The target is a DUF2188 domain-containing protein from Rhizobiaceae.

Target sequence: MTWQIVLNDGSRHEVSGDIHFESVRGSKRICPSPIAASGDILVRAVEQHDIVLESPHGHHYKAAVEMVDGKWRVVGL

Starting nanobody, numbered sequentially along the chain: DVQLVESGGGSVQAGGSLRLSCAASGRPSSIYLMAWFRQAPGKEREFVVAINWNGRYQSYADSVKGRFTISVDNAKDTVYLQMNSLKPEDTAVYYCAAVIRIPGGGRYKTYWGLGTQVTVSS

Computed backbone of the complex, before any changes:
């Protein structure tokens, strides 16, 4: 089962990683989680900032991609 | 706006080294990260390396790890790509890209250089 980055143009791109969640005021959102994907997709995601991370089951999460400590990660918005 | 000028490309024999430079101007203080991409004839553009503008963190494509080294000189607003142990497969146009932060809400924009040719002969 794979996660997808969904960009503003509607394109979907495979992402691997161990996605973690936390509860914030009764809502679920993504904790900073390391990911791997094609480098050009990661750079495009940083440019776009507000991306959608789609779970293997089709659930959508507002997220952003960053590079910190030499690692790419997603964070919840 | 940010302008990027690449230099340092050229021809070298396999096993040789080249050093690419990418000088940024315009709004270099807004840069979040810099990256190098490359495109060989008949192939899609591929990621080579990215570096945070503070120079502390880098991410390399597997195909270049151990051979290529990126660094940044913030005083000159320039990134460098040292390419060692070059192979014919490294032949491509190398493009510098800068991802800059746009004030007011976490937006970013990517600017691209015109590219510099690297040719590695066997």
């Amino acid at each position: 089962m794979t996660w997808q980055i969904v960009l503003n143009d509607g394109s979907r791109h495979e992402v691997s990683g161990d996605i973690h969640f936390e509860s914030v005021r009764g809502s679920k959102r993504i904790c900073p989680s390391p990911i791997a994907a094609s480098g050009d997709i990661l750079v495009r995601a940083v440019e776009q900032h507000d991306i959608v991370l789609e779970s293997p089951h089709g659930h959508h999460y507002k997220a952003a991609v960053e590079m910190v400590d030499g690692k790419w990660r997603v964070v919840g918005l | 706006d940010v302008q990027l000028v690449e230099s340092g490309g050229g021809s070298v024999q396999a096993g040789g080294s080249l050093r690419l430079s990418c000088a940024a101007s315009g709004r270099p203080s807004s840069i979040y990260l810099m990256a190098w991409f490359r495109q060989a004839p008949g192939k899609e553009r591929e990621f080579v390396v990215a570096i945070n503008w503070n120079g502390r963190y880098q991410s390399y494509a597997d195909s270049v790890k151990g051979r290529f080294t990126i660094s940044v000189d913030n005083a000159k607003d320039t990134v460098y790509l040292q390419m060692n142990s070059l192979k014919p497969e490294d032949t491509a146009v190398y493009y510098c890209a800068a991802v800059i932060r746009i004030p007011g809400g976490g937006r970013y924009k990517t600017y691209w250089g015109l590219g510099t040719q690297v040719t590695v002969s066997s």

Every structure and binding outcome here comes from prediction, and none has been measured.

The predicted change in binding for K109→L, in CDR3, is a decrease. Neither the starting design nor the mutant docks convincingly, so no contact explains the difference. The starting design remains the parent.

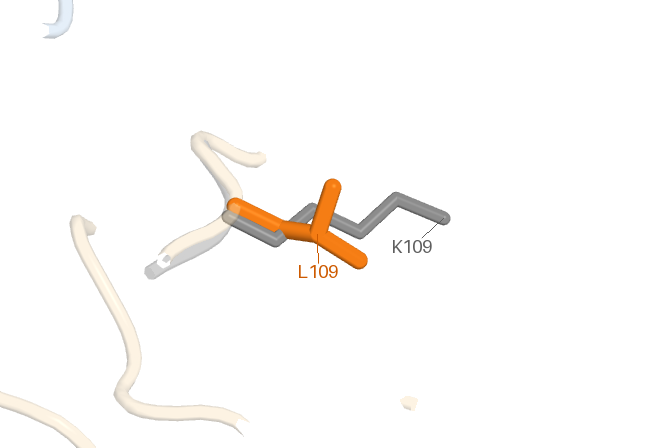
K109→L, with the old binder laid onto the new pose, the old side chain gray and the new orange; target residues, blue in close-ups, are too distant to appear. Only one of the repeated predictions is pictured each time, with dashes for its possible hydrogen bonds; the discussion ignores those that don't recur across predictions.

Introducing Q58→A in CDR2 brings a large improvement in predicted binding. The nanobody now has a defined pose, with A58 just grazing target G70. Since alanine adds so little contact, the gain probably comes from removing a longer side chain that hindered docking. This mutant becomes the parent.

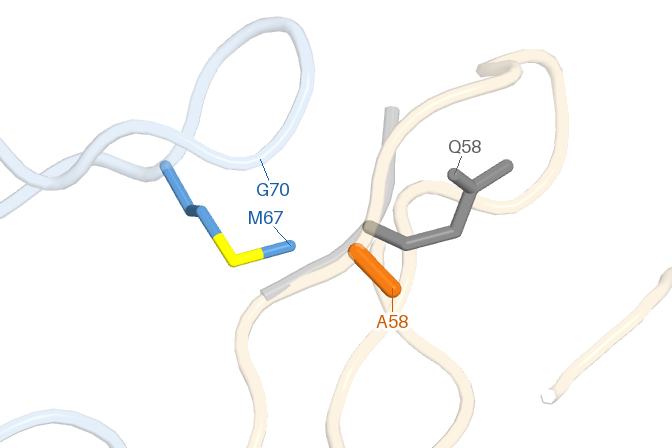
Q58→A with target M67 and G70.

For S59→W in CDR2 with G106→Y in CDR3, the predicted verdict is a much impaired binder. In the parent, S59 hydrogen-bonds to and lies against target W72, while G106 brushes target H49. The mutant has no reliable pose, and either aromatic ring could be too bulky for its site.

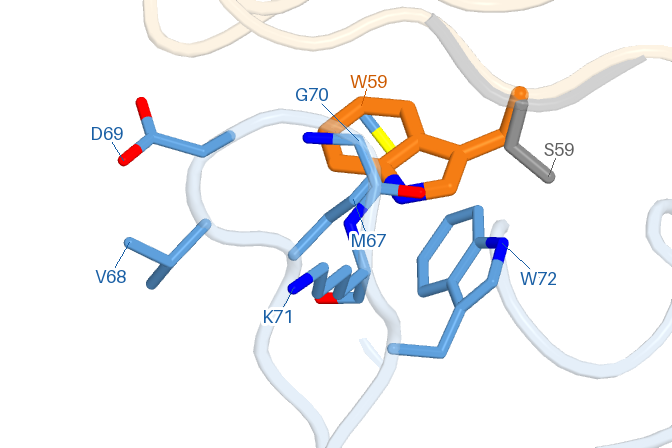
S59→W laid onto the parent's pose, with target M67 through W72.

Modelling N52→D in CDR2 with Y108→F in CDR3 suggests much poorer binding. N52 rests on target M67 and hydrogen-bonds to the backbone of target M67 and D69. Aspartate, lacking the amide donor, loses these contacts and puts a like charge near D69. F108 keeps tyrosine's packing on target V46 and E47 but loses H49, and binder F47 leaves target V43.

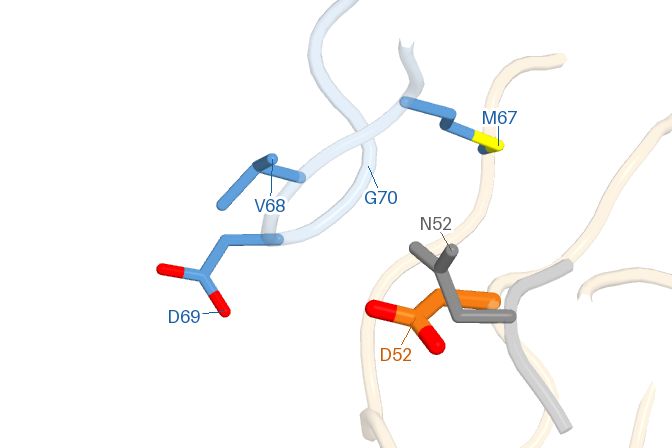
N52→D with target M67, V68, D69 and G70.

The expected effect of N52→V with the CDR3 substitution R107→N is a large decrease in binding. Valine still meets target M67 but its side chain cannot hydrogen-bond, and neither residue at 107 holds a steady contact. The pose shifts, binder L33 leaves M67, and the backbone hydrogen bond between binder F47 and target D40 breaks. The lost polar contacts at 52 are a plausible cause.

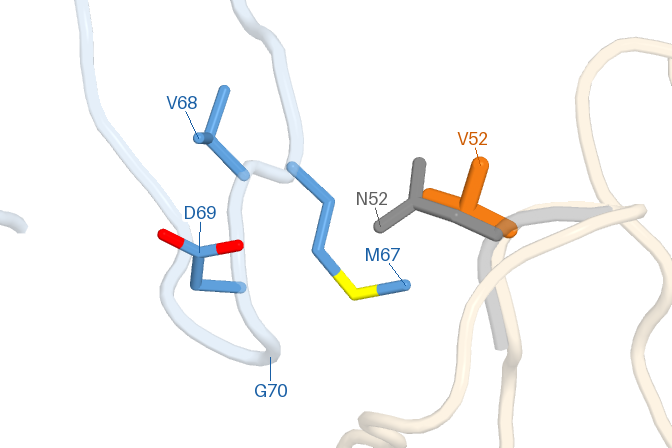
N52→V with target M67, V68, D69 and G70.

Introduce Y57→S in CDR2 with T110→S in CDR3, and predicted binding declines. Y57 lies against target D69 and forms a backbone-to-backbone hydrogen bond with target G70, whereas serine only skims both. S110 keeps threonine's backbone and side-chain hydrogen bonds to target E47, which makes the missing ring at 57 the likelier cause.

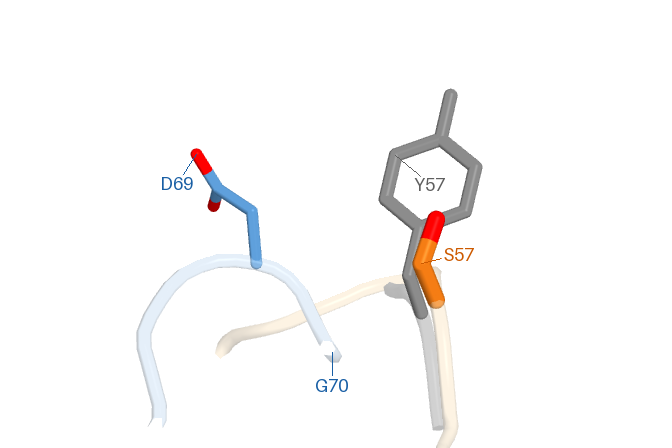
Y57→S with target D69 and G70.

The mutant carrying I51→Y in CDR2 and R107→K is predicted to be a much weaker binder. Position 51 grazes target M67 before and after, and 107 stays unengaged. Elsewhere, binder L33 moves from M67 to target V46, binder A50 meets target W72, and binder R45 gains a salt bridge with target D40 while binder F47 loses both its packing and its hydrogen bond there. The larger residue at 51 may disturb the fit indirectly.

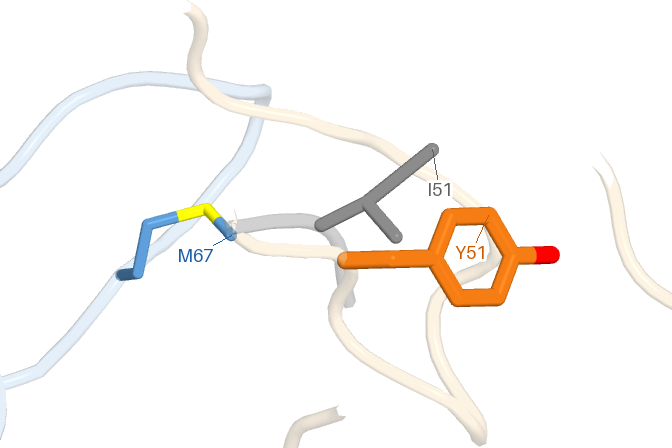
I51→Y with target M67.

Modelling A58→H with T110→R points to far poorer binding. H58 adds only a glancing contact with target M67. R110 keeps the backbone hydrogen bond to target E47 and adds packing and a salt bridge there, but brings its charge close to target R44. Although binder Y57 gains a hydrogen bond to target D69, binder L33 and A50 leave M67 and the F47 bond to target D40 breaks.

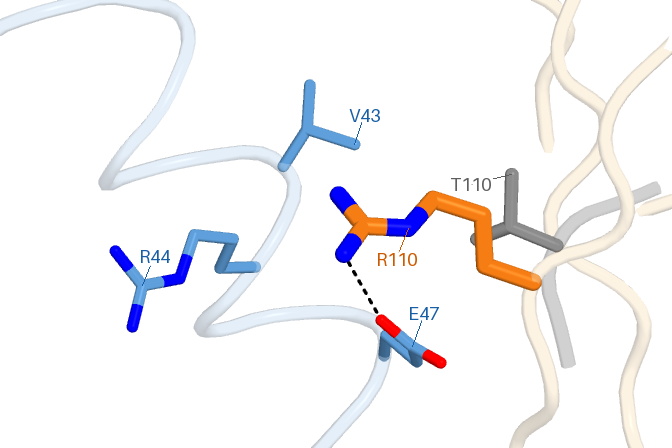
T110→R with target V43, R44 and E47.

For N52→K with A58→L, the computed change in binding is a large decrease. The mutant has no dependable pose to replace the N52 contacts with target M67 and D69. Lysine might seem suited to the acidic D69, but any attraction does not rescue the pair, and leucine restores bulk where alanine helped.

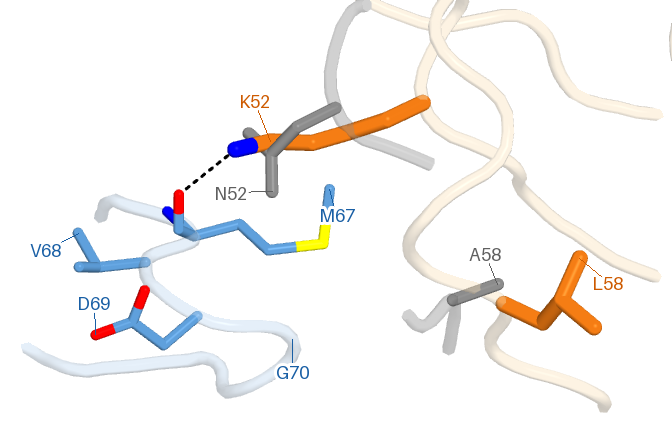
N52→K and A58→L with target M67, V68, D69 and G70.

Introducing S59→E with Y108→K gives a steep decline in predicted binding. E59 lies against target W72 without serine's hydrogen bond. K108 retains target V46 but loses E47 and H49, perhaps because a flexible chain covers less surface than a ring. Binder F47 also detaches from target D40 and V43.

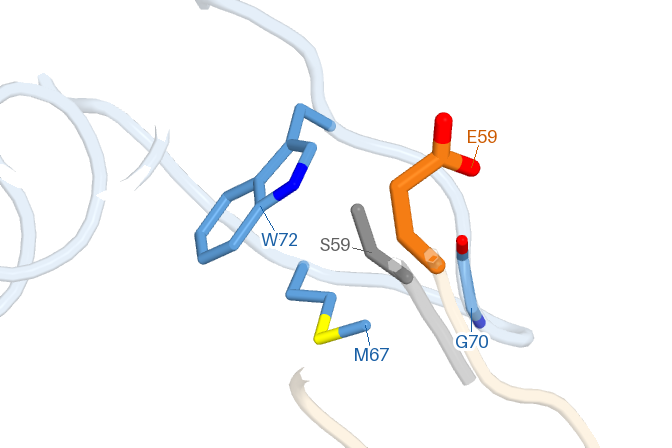
S59→E with target M67, G70 and W72.

With R101→P and G106→R, both in CDR3, the predicted verdict is an improved binder. Position 101 has no lasting target contact in either form, but R106 packs against target H49, which glycine only brushed. Binder Y108 gives up H49 and gains a backbone-to-backbone hydrogen bond with target E47. Proline may also stiffen the loop, and the two effects cannot be separated. This mutant becomes the parent.

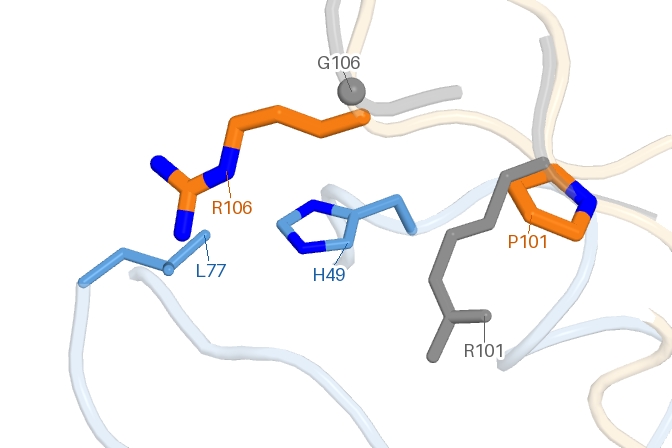
G106→R and R101→P with target H49 and L77.

Modelling N52→E with the CDR3 substitution G105→S suggests better binding. E52 keeps asparagine's packing on target M67 and V68 and its hydrogen bond to the D69 backbone, but loses those to target M67 and G70 and sits near the like charge of D69. Position 105 stays unengaged. Binder L33 gains target W72, while binder A50 leaves M67 and Y57 loses its bond to G70. These contacts do not readily explain the gain. Both substitutions pass into the new parent.

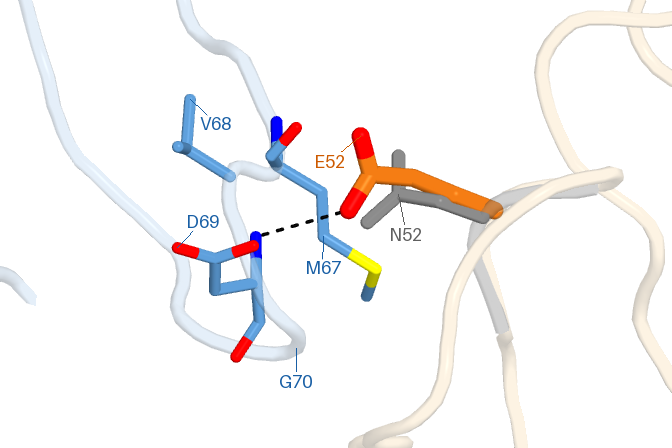
N52→E with target M67, V68, D69 and G70.

The predicted effect of A50→G in CDR2 with R106→I is a decrease in binding. In this parent, R106 forms a salt bridge with target D50 besides packing on H49, and isoleucine preserves only the packing. Glycine loses alanine's contact with target W72 and merely grazes M67, though binder F47 now reaches W72. Either loss could account for the decline.

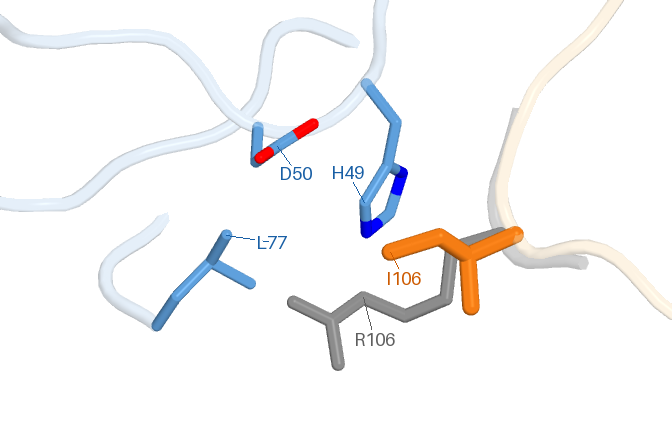
R106→I with target H49, D50 and L77.

Introduce A50→L with R107→N, and predicted binding falls sharply. R107 by now rests on target Q48, as does its replacement. L50 adds target M67 to the W72 contact and binder Y57 gains target G70, but binder L33 loses W72, and F47 loses target V43 and its bond to D40. Leucine may be crowding its neighbors.

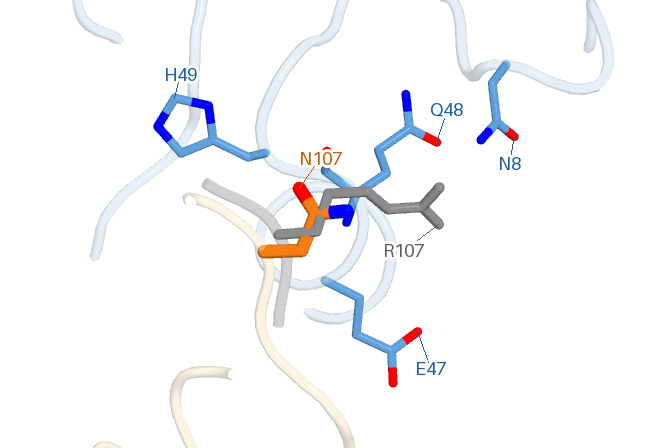
R107→N with target N8, E47, Q48 and H49.

The E52→D, T110→S mutant is predicted to be a much impaired binder. S110 again preserves the hydrogen bonds to target E47. D52 only skims target M67, giving up glutamate's packing and its bond to the target D69 backbone, and binder F47 loses target V43 and its bond to D40. As both acids carry the same charge, the shorter reach is the likelier problem.

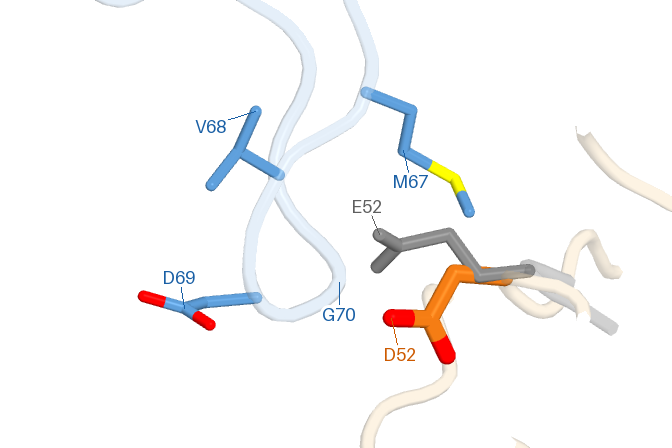
E52→D with target M67, V68, D69 and G70.

Modelling L33→E in CDR1 with V99→L in CDR3 indicates far poorer binding. In the parent, L33 sits on target M67 and W72, and V99 lightly touches target V43 and V46. The mutant has no credible pose. A charge on this hydrophobic patch is probably costly, although the larger L99 may contribute.

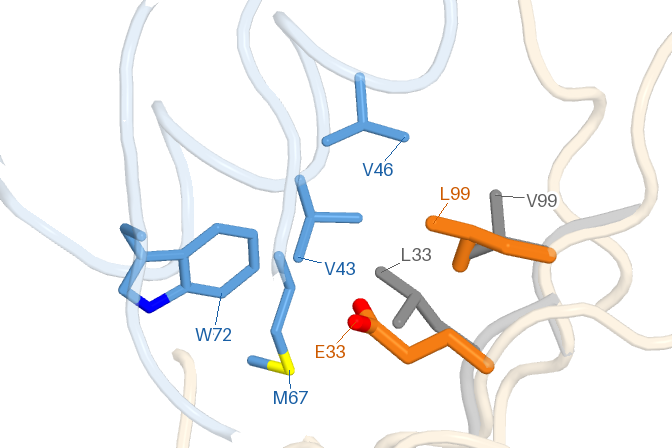
L33→E and V99→L laid onto the parent's pose, with target V43, V46, M67 and W72.

For A50→L alone, the computed change in binding is a large decrease. Leucine again touches target M67 as well as W72, and binder Y57 gains target G70, but binder L33 loses both M67 and W72 and the F47 bond to target D40 breaks. This substitution is therefore sufficient for a large loss, apparently by displacing L33.

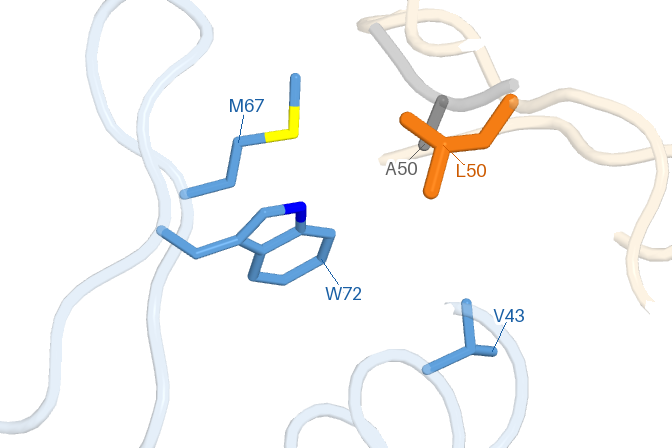
A50→L with target V43, M67 and W72.

Introducing S59→L alone produces a large decline in predicted binding. Leucine keeps the packing on target W72 but cannot make serine's hydrogen bond, and binder F47 again loses its bond to target D40. Together with the tryptophan and glutamate mutants, this suggests that the site needs a small hydrogen-bonding side chain.

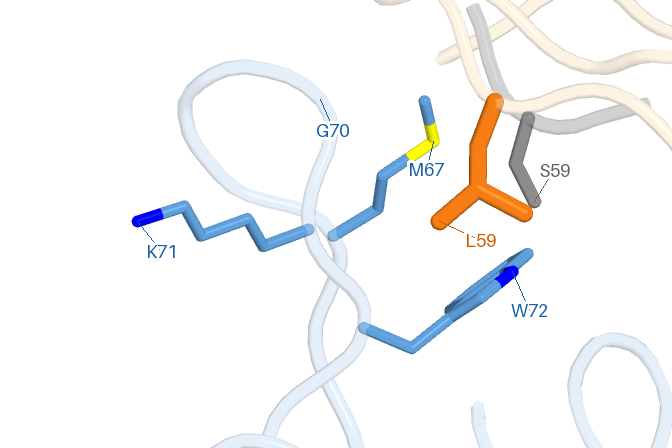
S59→L with target M67, G70, K71 and W72.

The best design carries Q58→A, R101→P, G106→R, N52→E and G105→S. It has a confidently modelled interface and is predicted to bind far better than the start.

Final sequence: DVQLVESGGGSVQAGGSLRLSCAASGRPSSIYLMAWFRQAPGKEREFVVAIEWNGRYASYADSVKGRFTISVDNAKDTVYLQMNSLKPEDTAVYYCAAVIPIPGSRRYKTYWGLGTQVTVSS

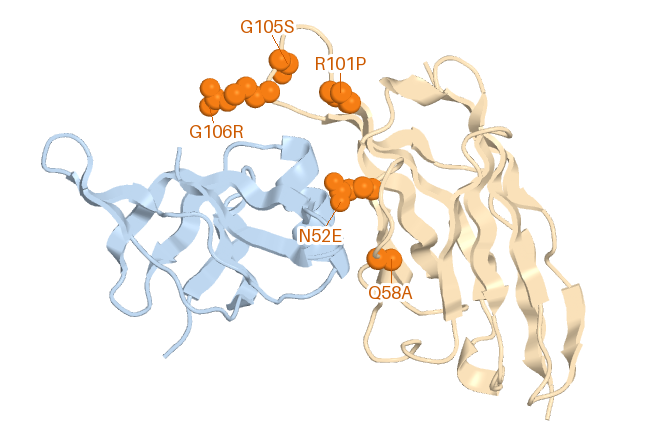
The final complex, with the target pale blue, the binder pale orange and the side chains that differ from the start as orange spheres.

The predictions favor a binder that covers the target's hydrophobic M67 and W72 without crowding them: leucine at binder position 33, alanine at 50 and serine at 59, with a small residue at 58. Along target M67 to D69, they favor a polar side chain at 52 that both packs and hydrogen-bonds to the backbone, as asparagine and glutamate do, and tyrosine at 57.

The target's helical residues are met by binder aromatics: F37 and F47 on D40 and V43, Y32 on V46, and Y108 on V46 and E47. Binder F47 also makes a backbone hydrogen bond to target D40, whose loss accompanies many of the largest predicted declines. A small hydroxyl side chain at 110 suits target E47, and arginine at 106 suits target H49 and D50.

The predictions disfavor larger side chains at binder positions 50 and 59 and glutamine at 58. On the weaker evidence of paired substitutions, they also disfavor other bulky residues at 58, aspartate or valine at 52, a charge at 33, and loss of the rings at 57 and 108. A new salt bridge or packing contact is not expected to help when it costs the existing fit on target D40, M67 and W72.